Mutating an antibody Fv against a spore coat protein

The target was a spore coat protein from an Acholeplasmataceae bacterium, possibly a single domain of it: MNDKELMNDLLATVKFNCDLFLNGTIESSTPDVREAFNASLFESLRIQDEIAKKLSERGWYQINLVEPAKVQQTEKKFANQSFS

The starting Fv, numbered sequentially along each chain: VH: EVQLQQSGPELVKPGASVKISCKASGYTFTDHAMNWVKQSPEKSLEWIGEMQPDTGNATYNQNFKAKATLTVDQSSSTAYMQLKSLTSEDSAVYYCAREEWILDGGLFLLLDVWGTGTTVTVSS VL: DIQMTQSPASLSASVGATVTITCRTSENIGKSLAWYQQRQGKSPQLLVYAASKLADGVPSRFSGSGSGTQYSLKINSLQSEDVARYYCQHDYSLPWTFGGGTQLEIK

Structure prediction before any mutation:
């Protein structure tokens, strides 16, 4: 298994772990348990960011950039809506 | 045993080009990126670039984009670096080095095996 | 680019002494730092990675430490075979950069 294949497998695993820890954080009502999930979530996000950055620097991974006009359009839509 | 055997010393004139080889053995050549490093008395160690042997894609230090071209021949497990338009500032020892990725409380990259070195001397 | 400031540029110590080489970085690199040893006329060899982890076969008298922007390589019980030039290098982002090196000599 080459570095590209290994890193993409690791990225998929880390993304899966982010989902699990986010779920654990949301579903936990005990402060100590919630804090443990939250800490693991942010550690997993840090590792995901490191992997994605290194893959992107090498052209092995494409990050979809959202167009500024689309972001601005979305902001205007929600700024005019009531959430109550 | 992992080994990176580099081509021998080069004595060249200003303005010429030189092509340095780095033959890998003891591991699957396409499993690891190959890096190139310049060692000179004035600037110590400088990273030149990284070559992905499986795709042929290279990433360069901006300072070396106009100077160096990295290529590979997968069939012979050999990496190459060509240096063009040589000047006295290119006189240095050049190394290839194998990249290793380690996940251990973080993601770390290291140059775990270095080549034998190739001395390039540019004389006027 | 991340600038690596290595000090001292050279040092001299007796066999059996303890020496410390430092590497400061221009920005936080986590622990994405390696140390290399280069003996005269030889290729560099990996000594420490991830700031503090010893490469295979490296004697335990070597140790690395640090985080953020400051890192150290310590050599306990200095041996004559430790005469070499030592370099730090970060692997945080491209381009990879190296410290200027520290030449270690025996008195």

All structures and binding outcomes here are model predictions, and experiments might show otherwise.

The first mutant was H:T55N+L:Y92W+L:L94F (H: and L: mark the binder's heavy and light chains; unprefixed residues are the target's). H:Thr55 had no lasting contact, L:Tyr92 made backbone hydrogen bonds to Lys53 and Lys54, and L:Leu94 held Glu57. It ranked about level with the start, which remained the incumbent. L:Trp92 swapped those bonds for packing on Glu50 and Lys53, and L:Phe94 also reached Arg58, so gains and losses may have cancelled.

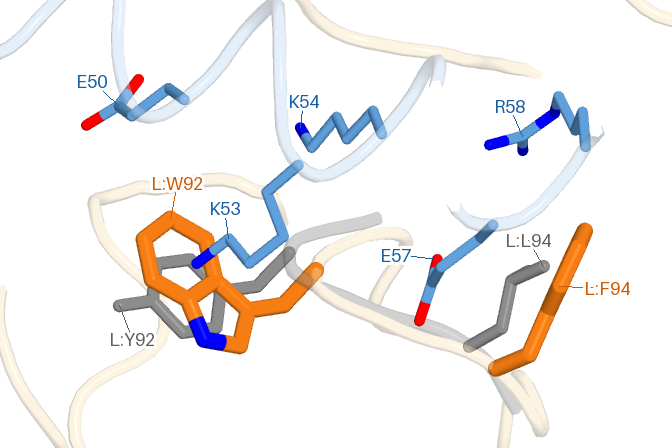
L:Y92W and L:L94F near Glu50, Lys53, Glu57 and Arg58, with old side chains gray, new ones orange and target residues blue. Throughout, dashed lines are the polar contacts of just the one model drawn; the discussion ignores those that don't recur across predictions.

Next came H:G105R+H:L107D+L:S93T. H:Gly105 made a backbone hydrogen bond to Arg46, H:Leu107 lay against Met7, Glu50, Ile51 and Lys54, and L:Ser93 grazed Lys53 and Glu57. This ranked far lower, with no reliable binding mode. Putting a carboxylate on a partly greasy patch beside Glu50 was a plausible cause, as was bringing an arginine near Arg46.

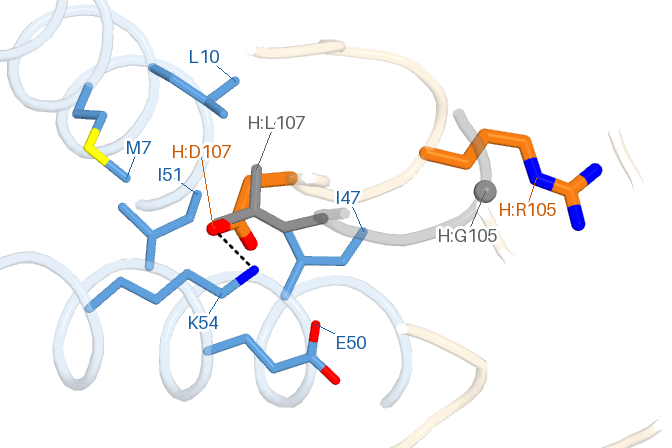
H:L107D and H:G105R with Met7, Leu10, Ile47, Glu50, Ile51 and Lys54.

H:E99D+H:W101E+H:G105R changed that glycine again, along with H:Glu99, which sat near the like-charged Asp3, and H:Trp101, which covered Met7, Lys54, Arg58 and Trp60. The mutant ranked lower and could not be placed confidently. Replacing a broad ring with an acid probably cost hydrophobic contact, though H:Arg105 was again a suspect.

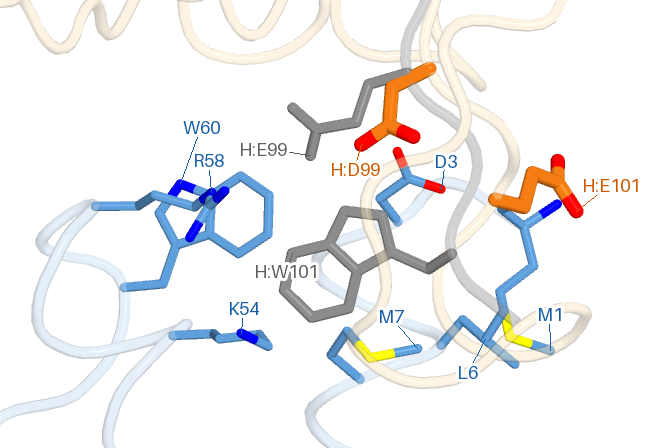
H:W101E and H:E99D, overlaid on the earlier pose, near Asp3, Met7, Arg58 and Trp60.

In H:D54E+H:T55R+H:E99D, the residues replaced were H:Asp54, hydrogen-bonded to Asn2, the idle H:Thr55, and H:Glu99 beside Asp3. The ranking hardly moved. H:Glu54 kept the bond, but it lay near Glu5, H:Arg55 near Lys4 and H:Asp99 near Asp3. Each faced its own charge, which offered little to gain.

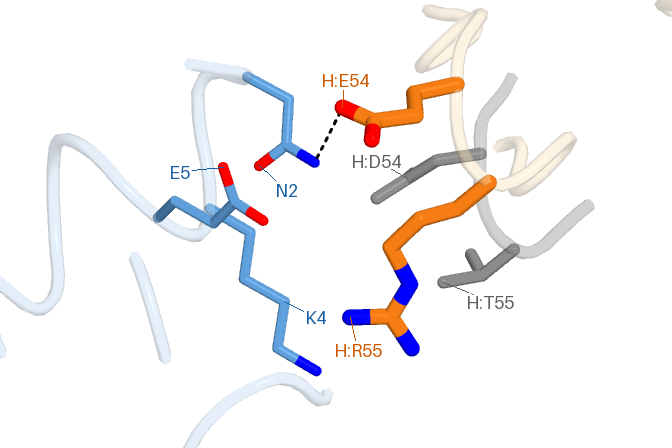
H:D54E and H:T55R beside Asn2, Lys4 and Glu5.

H:A33G+H:G106F+H:L109Y altered H:Ala33, whose backbone bonded to Asp3, H:Gly106, which skimmed Arg46 and Glu50, and H:Leu109, which rested on Lys54. It ranked below the incumbent. No dependable pose emerged, so crowding of CDR-H3 by the new rings was only a guess.

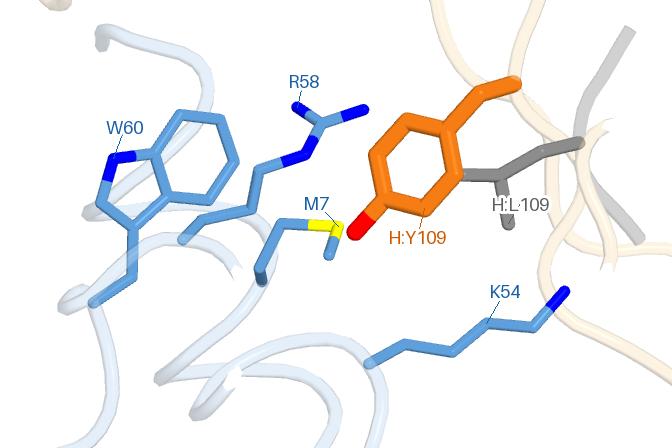
H:L109Y with Met7, Lys54, Arg58 and Trp60.

Then came H:Q52M+H:T55I+H:L107I. H:Gln52 leaned on Trp60, H:Thr55 was free, and H:Leu107 occupied the patch around Ile51. This mutant ranked higher and became the incumbent. H:Met52 packed against both Asn2 and Trp60, H:Ile55 brushed Lys4, and H:Ile107 kept Glu50, Ile51 and Lys54 while leaving Met7. H:Ala33 traded its Asp3 bond for contact with Trp60. A more nonpolar surface around that tryptophan may have helped, but no mutation was tested alone.

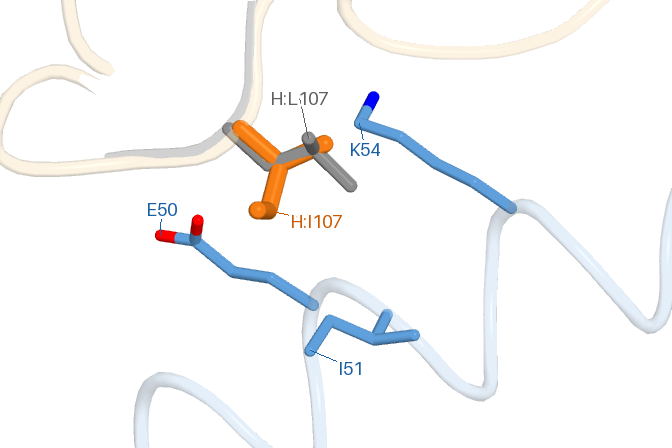
H:L107I against Glu50, Ile51 and Lys54, with the old binder overlaid on the new pose.

H:D31F+H:I55L+H:W101Y followed. H:Asp31 paired backbone to backbone with Asp3, H:Ile55 just reached Lys4, and H:Trp101 spanned Asp3, Met7, Lys54, Arg58 and Trp60. A lower rank resulted. With the pose uncertain, there were no trustworthy contacts to explain it.

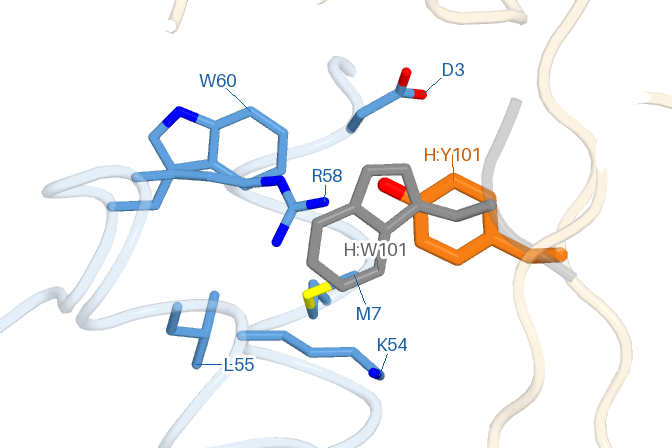
H:W101Y among Asp3, Met7, Lys54, Leu55, Arg58 and Trp60.

H:D31N+H:W101F+L:K53N revisited H:Asp31 and H:Trp101, and added L:Lys53, which had no stable contact. It ranked roughly even with the incumbent. H:Asn31 only grazed the target's N-terminus, while H:Phe101 settled on Leu6 and Met7. The tryptophan's wide reach therefore seemed dispensable when a smaller hydrophobe could cover that helix.

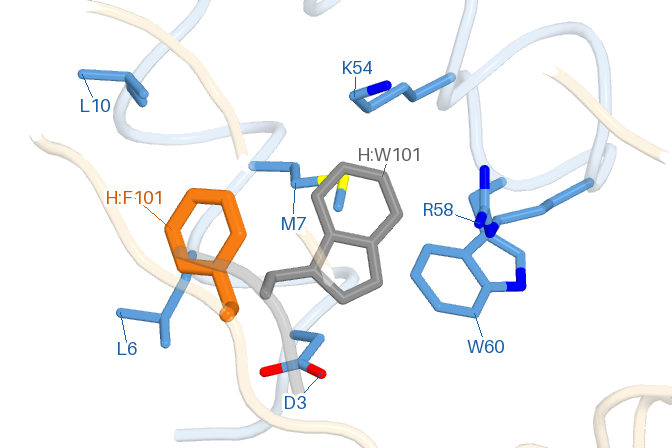
H:W101F with Asp3, Leu6, Met7, Leu10 and Trp60.

With H:D54Y+L:Y92T+L:S93Y, the old residues were H:Asp54, bonded to Asn2 but close to Glu5, L:Tyr92 with its backbone bonds to Lys53 and Lys54, and the peripheral L:Ser93. Again the rank was essentially unchanged. H:Tyr54 packed on Asn2 and made a backbone bond to Asp3. L:Thr92 retained the Lys54 bond, suggesting that this contact did not need a ring.

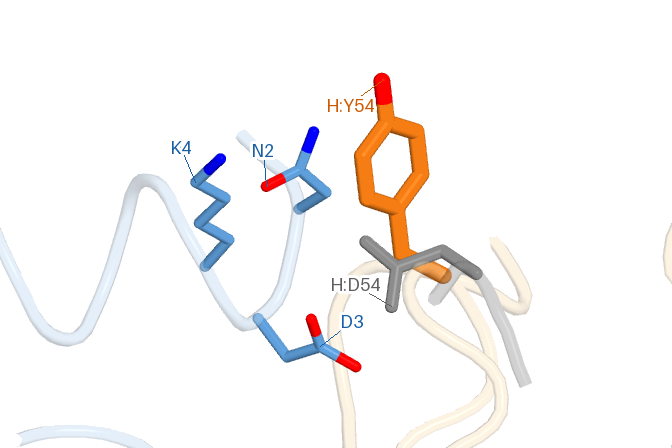
H:D54Y next to Asn2, Asp3 and Lys4.

The next mutant was H:D31N+H:H32G+H:E100S. H:Asp31 had its main-chain bond to Asp3, H:His32 lightly touched the same residue, and H:Glu100 made no persistent contact. It ranked higher and took over as incumbent. The contacts stayed the same and so did not explain the gain. Removing acids from loops approaching Asp3 may have eased repulsion, or glycine may have relaxed CDR-H1. H:D31N had already appeared in a neutral mutant, so it could not simply be credited.

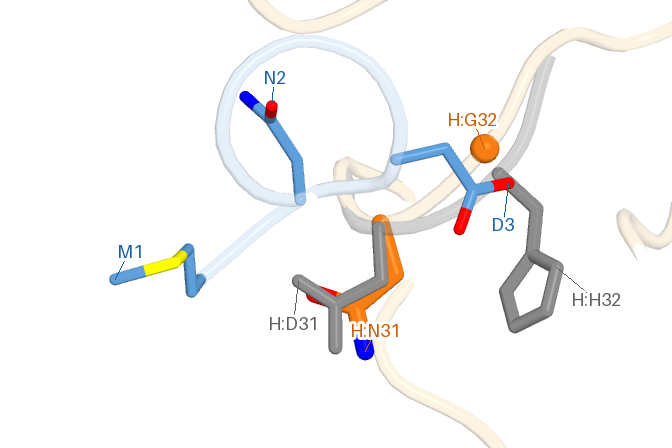
H:D31N and H:H32G beside Met1, Asn2 and Asp3.

H:G32R+H:L103I+H:I107G replaced H:Gly32 at the edge of Asp3, H:Leu103 on Leu10, and H:Ile107 on Glu50, Ile51 and Lys54. The rank fell a long way. H:Arg32 still only grazed Asp3 and H:Ile103 added Leu6, but H:Gly107 was left with just a backbone bond to Lys54. Uncovering Ile51 was the likeliest cost, and a new salt bridge from L:Asp91 to Lys54 did not make up for it.

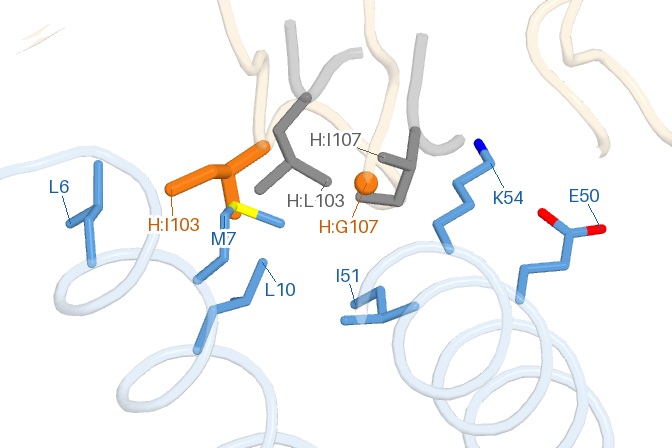
H:I107G and H:L103I with Leu6, Leu10, Glu50, Ile51 and Lys54.

In H:N57K+H:W101L+L:W96F, the starting points were H:Asn57, bonded to the Arg58 backbone, H:Trp101, stretching from Asp3 to Trp60, and L:Trp96, in slight contact with Arg58. This one ranked above the incumbent and replaced it. H:Leu101 packed on Asp3 and Leu6 and made a backbone bond to Asp3, while H:Lys57 and L:Phe96 made only glancing contacts. H:Thr30 gained a bond to Asn2, H:Asp54 a salt bridge to Lys4, and H:Leu103 contact with Leu6. Links to Arg46 and some to Arg58 were lost. The mutations together apparently seated the binder more closely on the N-terminal helix.

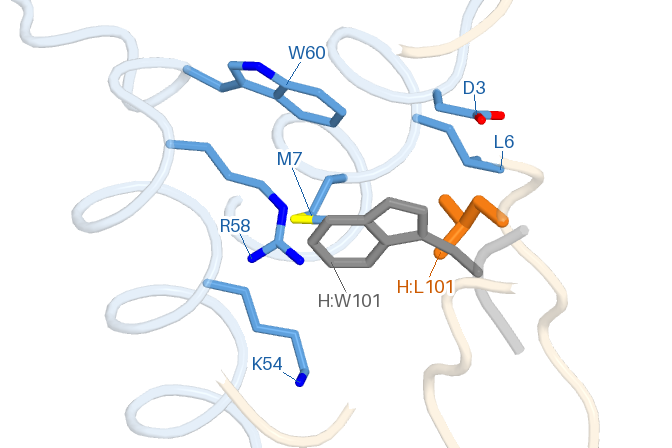
H:W101L with Asp3, Leu6, Met7, Arg58 and Trp60.

H:N31Q+H:L101I+L:S93L changed H:Asn31, backbone-paired with Asp3, H:Leu101 on Asp3 and Leu6, and L:Ser93 on the fringe of Glu57. It ranked much lower. The contacts at H:31 and L:93 were unchanged, but H:Ile101 lost the backbone bond to Asp3 while picking up Met7. The H:Thr30 bond and the Lys4 salt bridge also vanished, so branching close to the backbone may have shifted the fit.

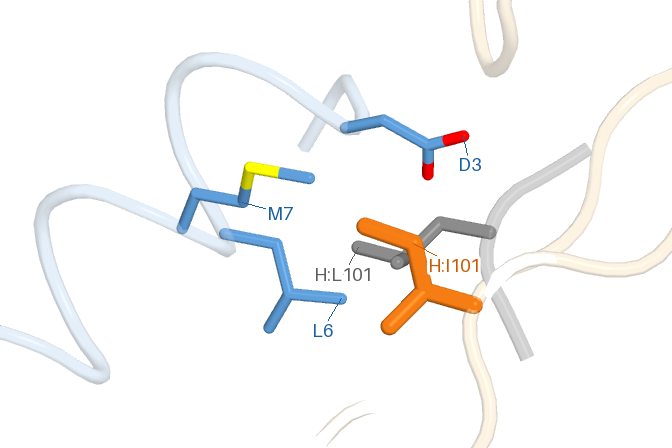
H:L101I against Asp3, Leu6 and Met7.

H:K57R+H:L101I+L:S93T combined that H:Leu101 mutation with changes to H:Lys57, which skimmed Arg58 and Gly59, and to L:Ser93. The mutant ranked lower. H:Arg57 bonded to the Arg58 backbone, but H:Thr59 lost its own bond there. H:Ile101 left Leu6, and the bonds from H:101 to Asp3 and H:Thr30 to Asn2 were again missing. The repetition pointed toward isoleucine, without isolating it.

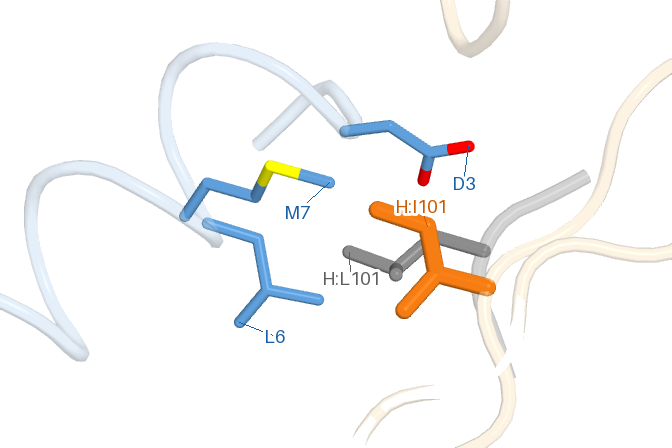
H:L101I beside Asp3, Leu6 and Met7.

Next was H:L101A+L:D91G+L:Y92F. Besides H:Leu101 on Asp3 and Leu6, it involved L:Asp91, hardly touching Lys54, and L:Tyr92, backbone-bonded to that lysine. Its rank was far below the incumbent's. H:Ala101 kept the Asp3 bond but could not reach Leu6, and the mutated light-chain positions kept their contacts. The bond alone seemed insufficient without nonpolar bulk, although glycine could also have loosened CDR-L3.

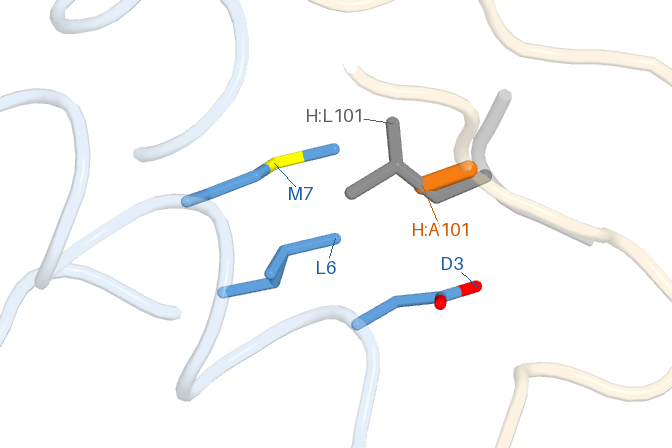
H:L101A with Asp3, Leu6 and Met7.

H:N31D+H:M52Q+H:I107L restored starting residues in place of H:Asn31 at Asp3, H:Met52 on Asn2 and Trp60, and H:Ile107 on Ile51 and Lys54. It ranked far lower. H:Asp31 bonded to the Met1 backbone instead, H:Gln52 hydrogen-bonded to Asp3, and H:Leu107 regained Met7 and Glu50. However, H:Ala33 came off Trp60, and the H:Thr30 bond and Lys4 salt bridge were lost. Keeping that arrangement apparently mattered more than adding contacts.

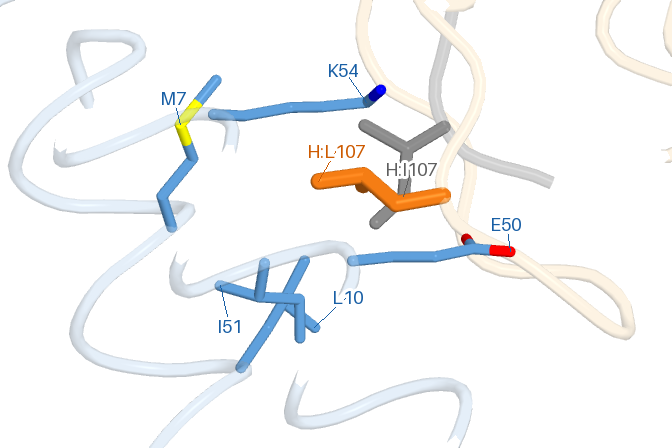
H:I107L with Met7, Leu10, Glu50, Ile51 and Lys54.

H:T30Y+H:N31Y+H:T59N replaced residues hydrogen-bonded to Asn2, Asp3 and the Arg58 backbone, respectively. The ranking dropped sharply. H:Tyr30 lost its bond, H:Tyr31 kept its own and packed on Met1 and Asn2, and H:Asn59 still held Arg58. H:Leu103 slipped off Leu6. The rings may have been too bulky for the helix tip, though these modest contact changes only partly explained the drop.

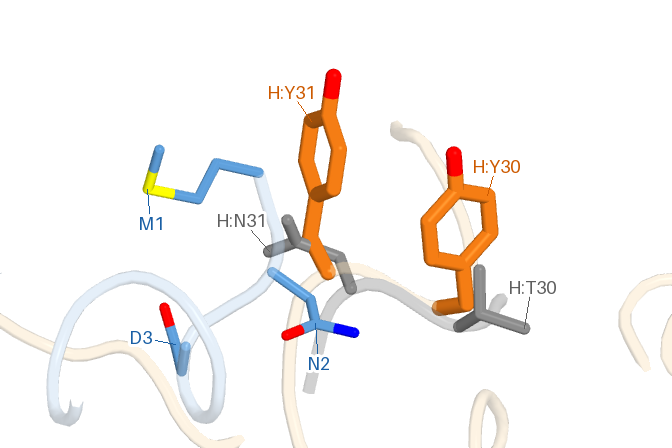
H:N31Y and H:T30Y near Met1, Asn2 and Asp3.

In H:E50K+H:D54T+H:I55L, H:Glu50 had been salt-bridged to Arg58, H:Asp54 had held Asn2 and Lys4, and H:Ile55 had packed on Lys4. This mutant ranked much lower and gave no credible pose. It removed the acids from both salt bridges and put a lysine where Arg58 had been bound, a likely source of repulsion. H:I55L had also featured in an earlier unplaceable mutant, so it could not be cleared.

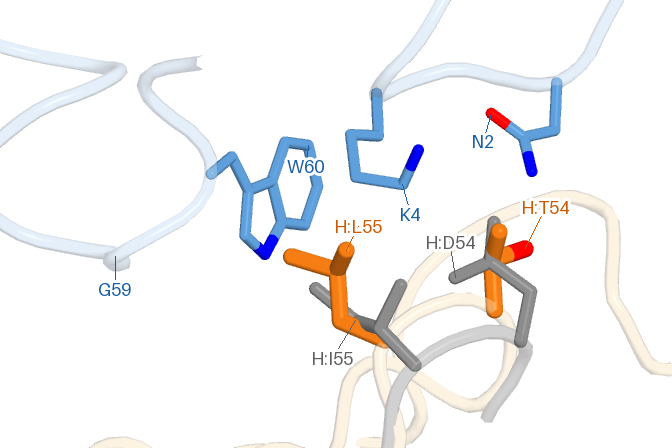
H:D54T and H:I55L, overlaid on the earlier pose, with Asn2, Lys4, Gly59 and Trp60.

The best design overall was thus the incumbent carrying H:D31N+H:H32G+H:Q52M+H:T55I+H:N57K+H:E100S+H:W101L+H:L107I+L:W96F. It ranked far higher than the start, and its predicted interface was moderately confident.

Its sequence: VH: EVQLQQSGPELVKPGASVKISCKASGYTFTNGAMNWVKQSPEKSLEWIGEMMPDIGKATYNQNFKAKATLTVDQSSSTAYMQLKSLTSEDSAVYYCARESLILDGGIFLLLDVWGTGTTVTVSS VL: DIQMTQSPASLSASVGATVTITCRTSENIGKSLAWYQQRQGKSPQLLVYAASKLADGVPSRFSGSGSGTQYSLKINSLQSEDVARYYCQHDYSLPFTFGGGTQLEIK

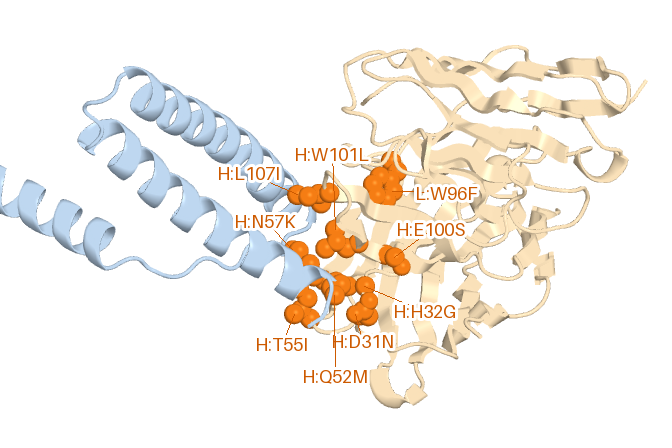
The final complex, with the target pale blue, the binder pale orange and the mutated side chains as orange spheres.

The predictions favored a binder that gripped the target's N-terminus and covered the neighboring nonpolar helix faces. Backbone hydrogen bonds from H:Thr30, H:Asn31 and H:Leu101 held Asn2 and Asp3. Medium-sized hydrophobes supplied the packing: H:Leu101 and H:Leu103 on Leu6, H:Leu103 on Leu10, H:Leu109 on Met7, H:Ile107 on Ile51 and Lys54, H:Ile55 on Lys4, and H:Met52 with the small H:Ala33 on Trp60. Acids were suited to facing basic residues, as H:Glu50 did with Arg58 and H:Asp54 with Lys4. The light chain held Lys54 and Glu57 through backbone bonds at L:92 and L:94, and tolerated several side-chain swaps.

The predictions disfavored mutants with acids at H:101 or H:107, isoleucine or alanine at H:101, glycine at H:107, arginine at H:105, lysine at H:50, or aromatic rings at H:30 and H:31. Since the mutations always came in groups, these were tendencies and not verdicts on single residues.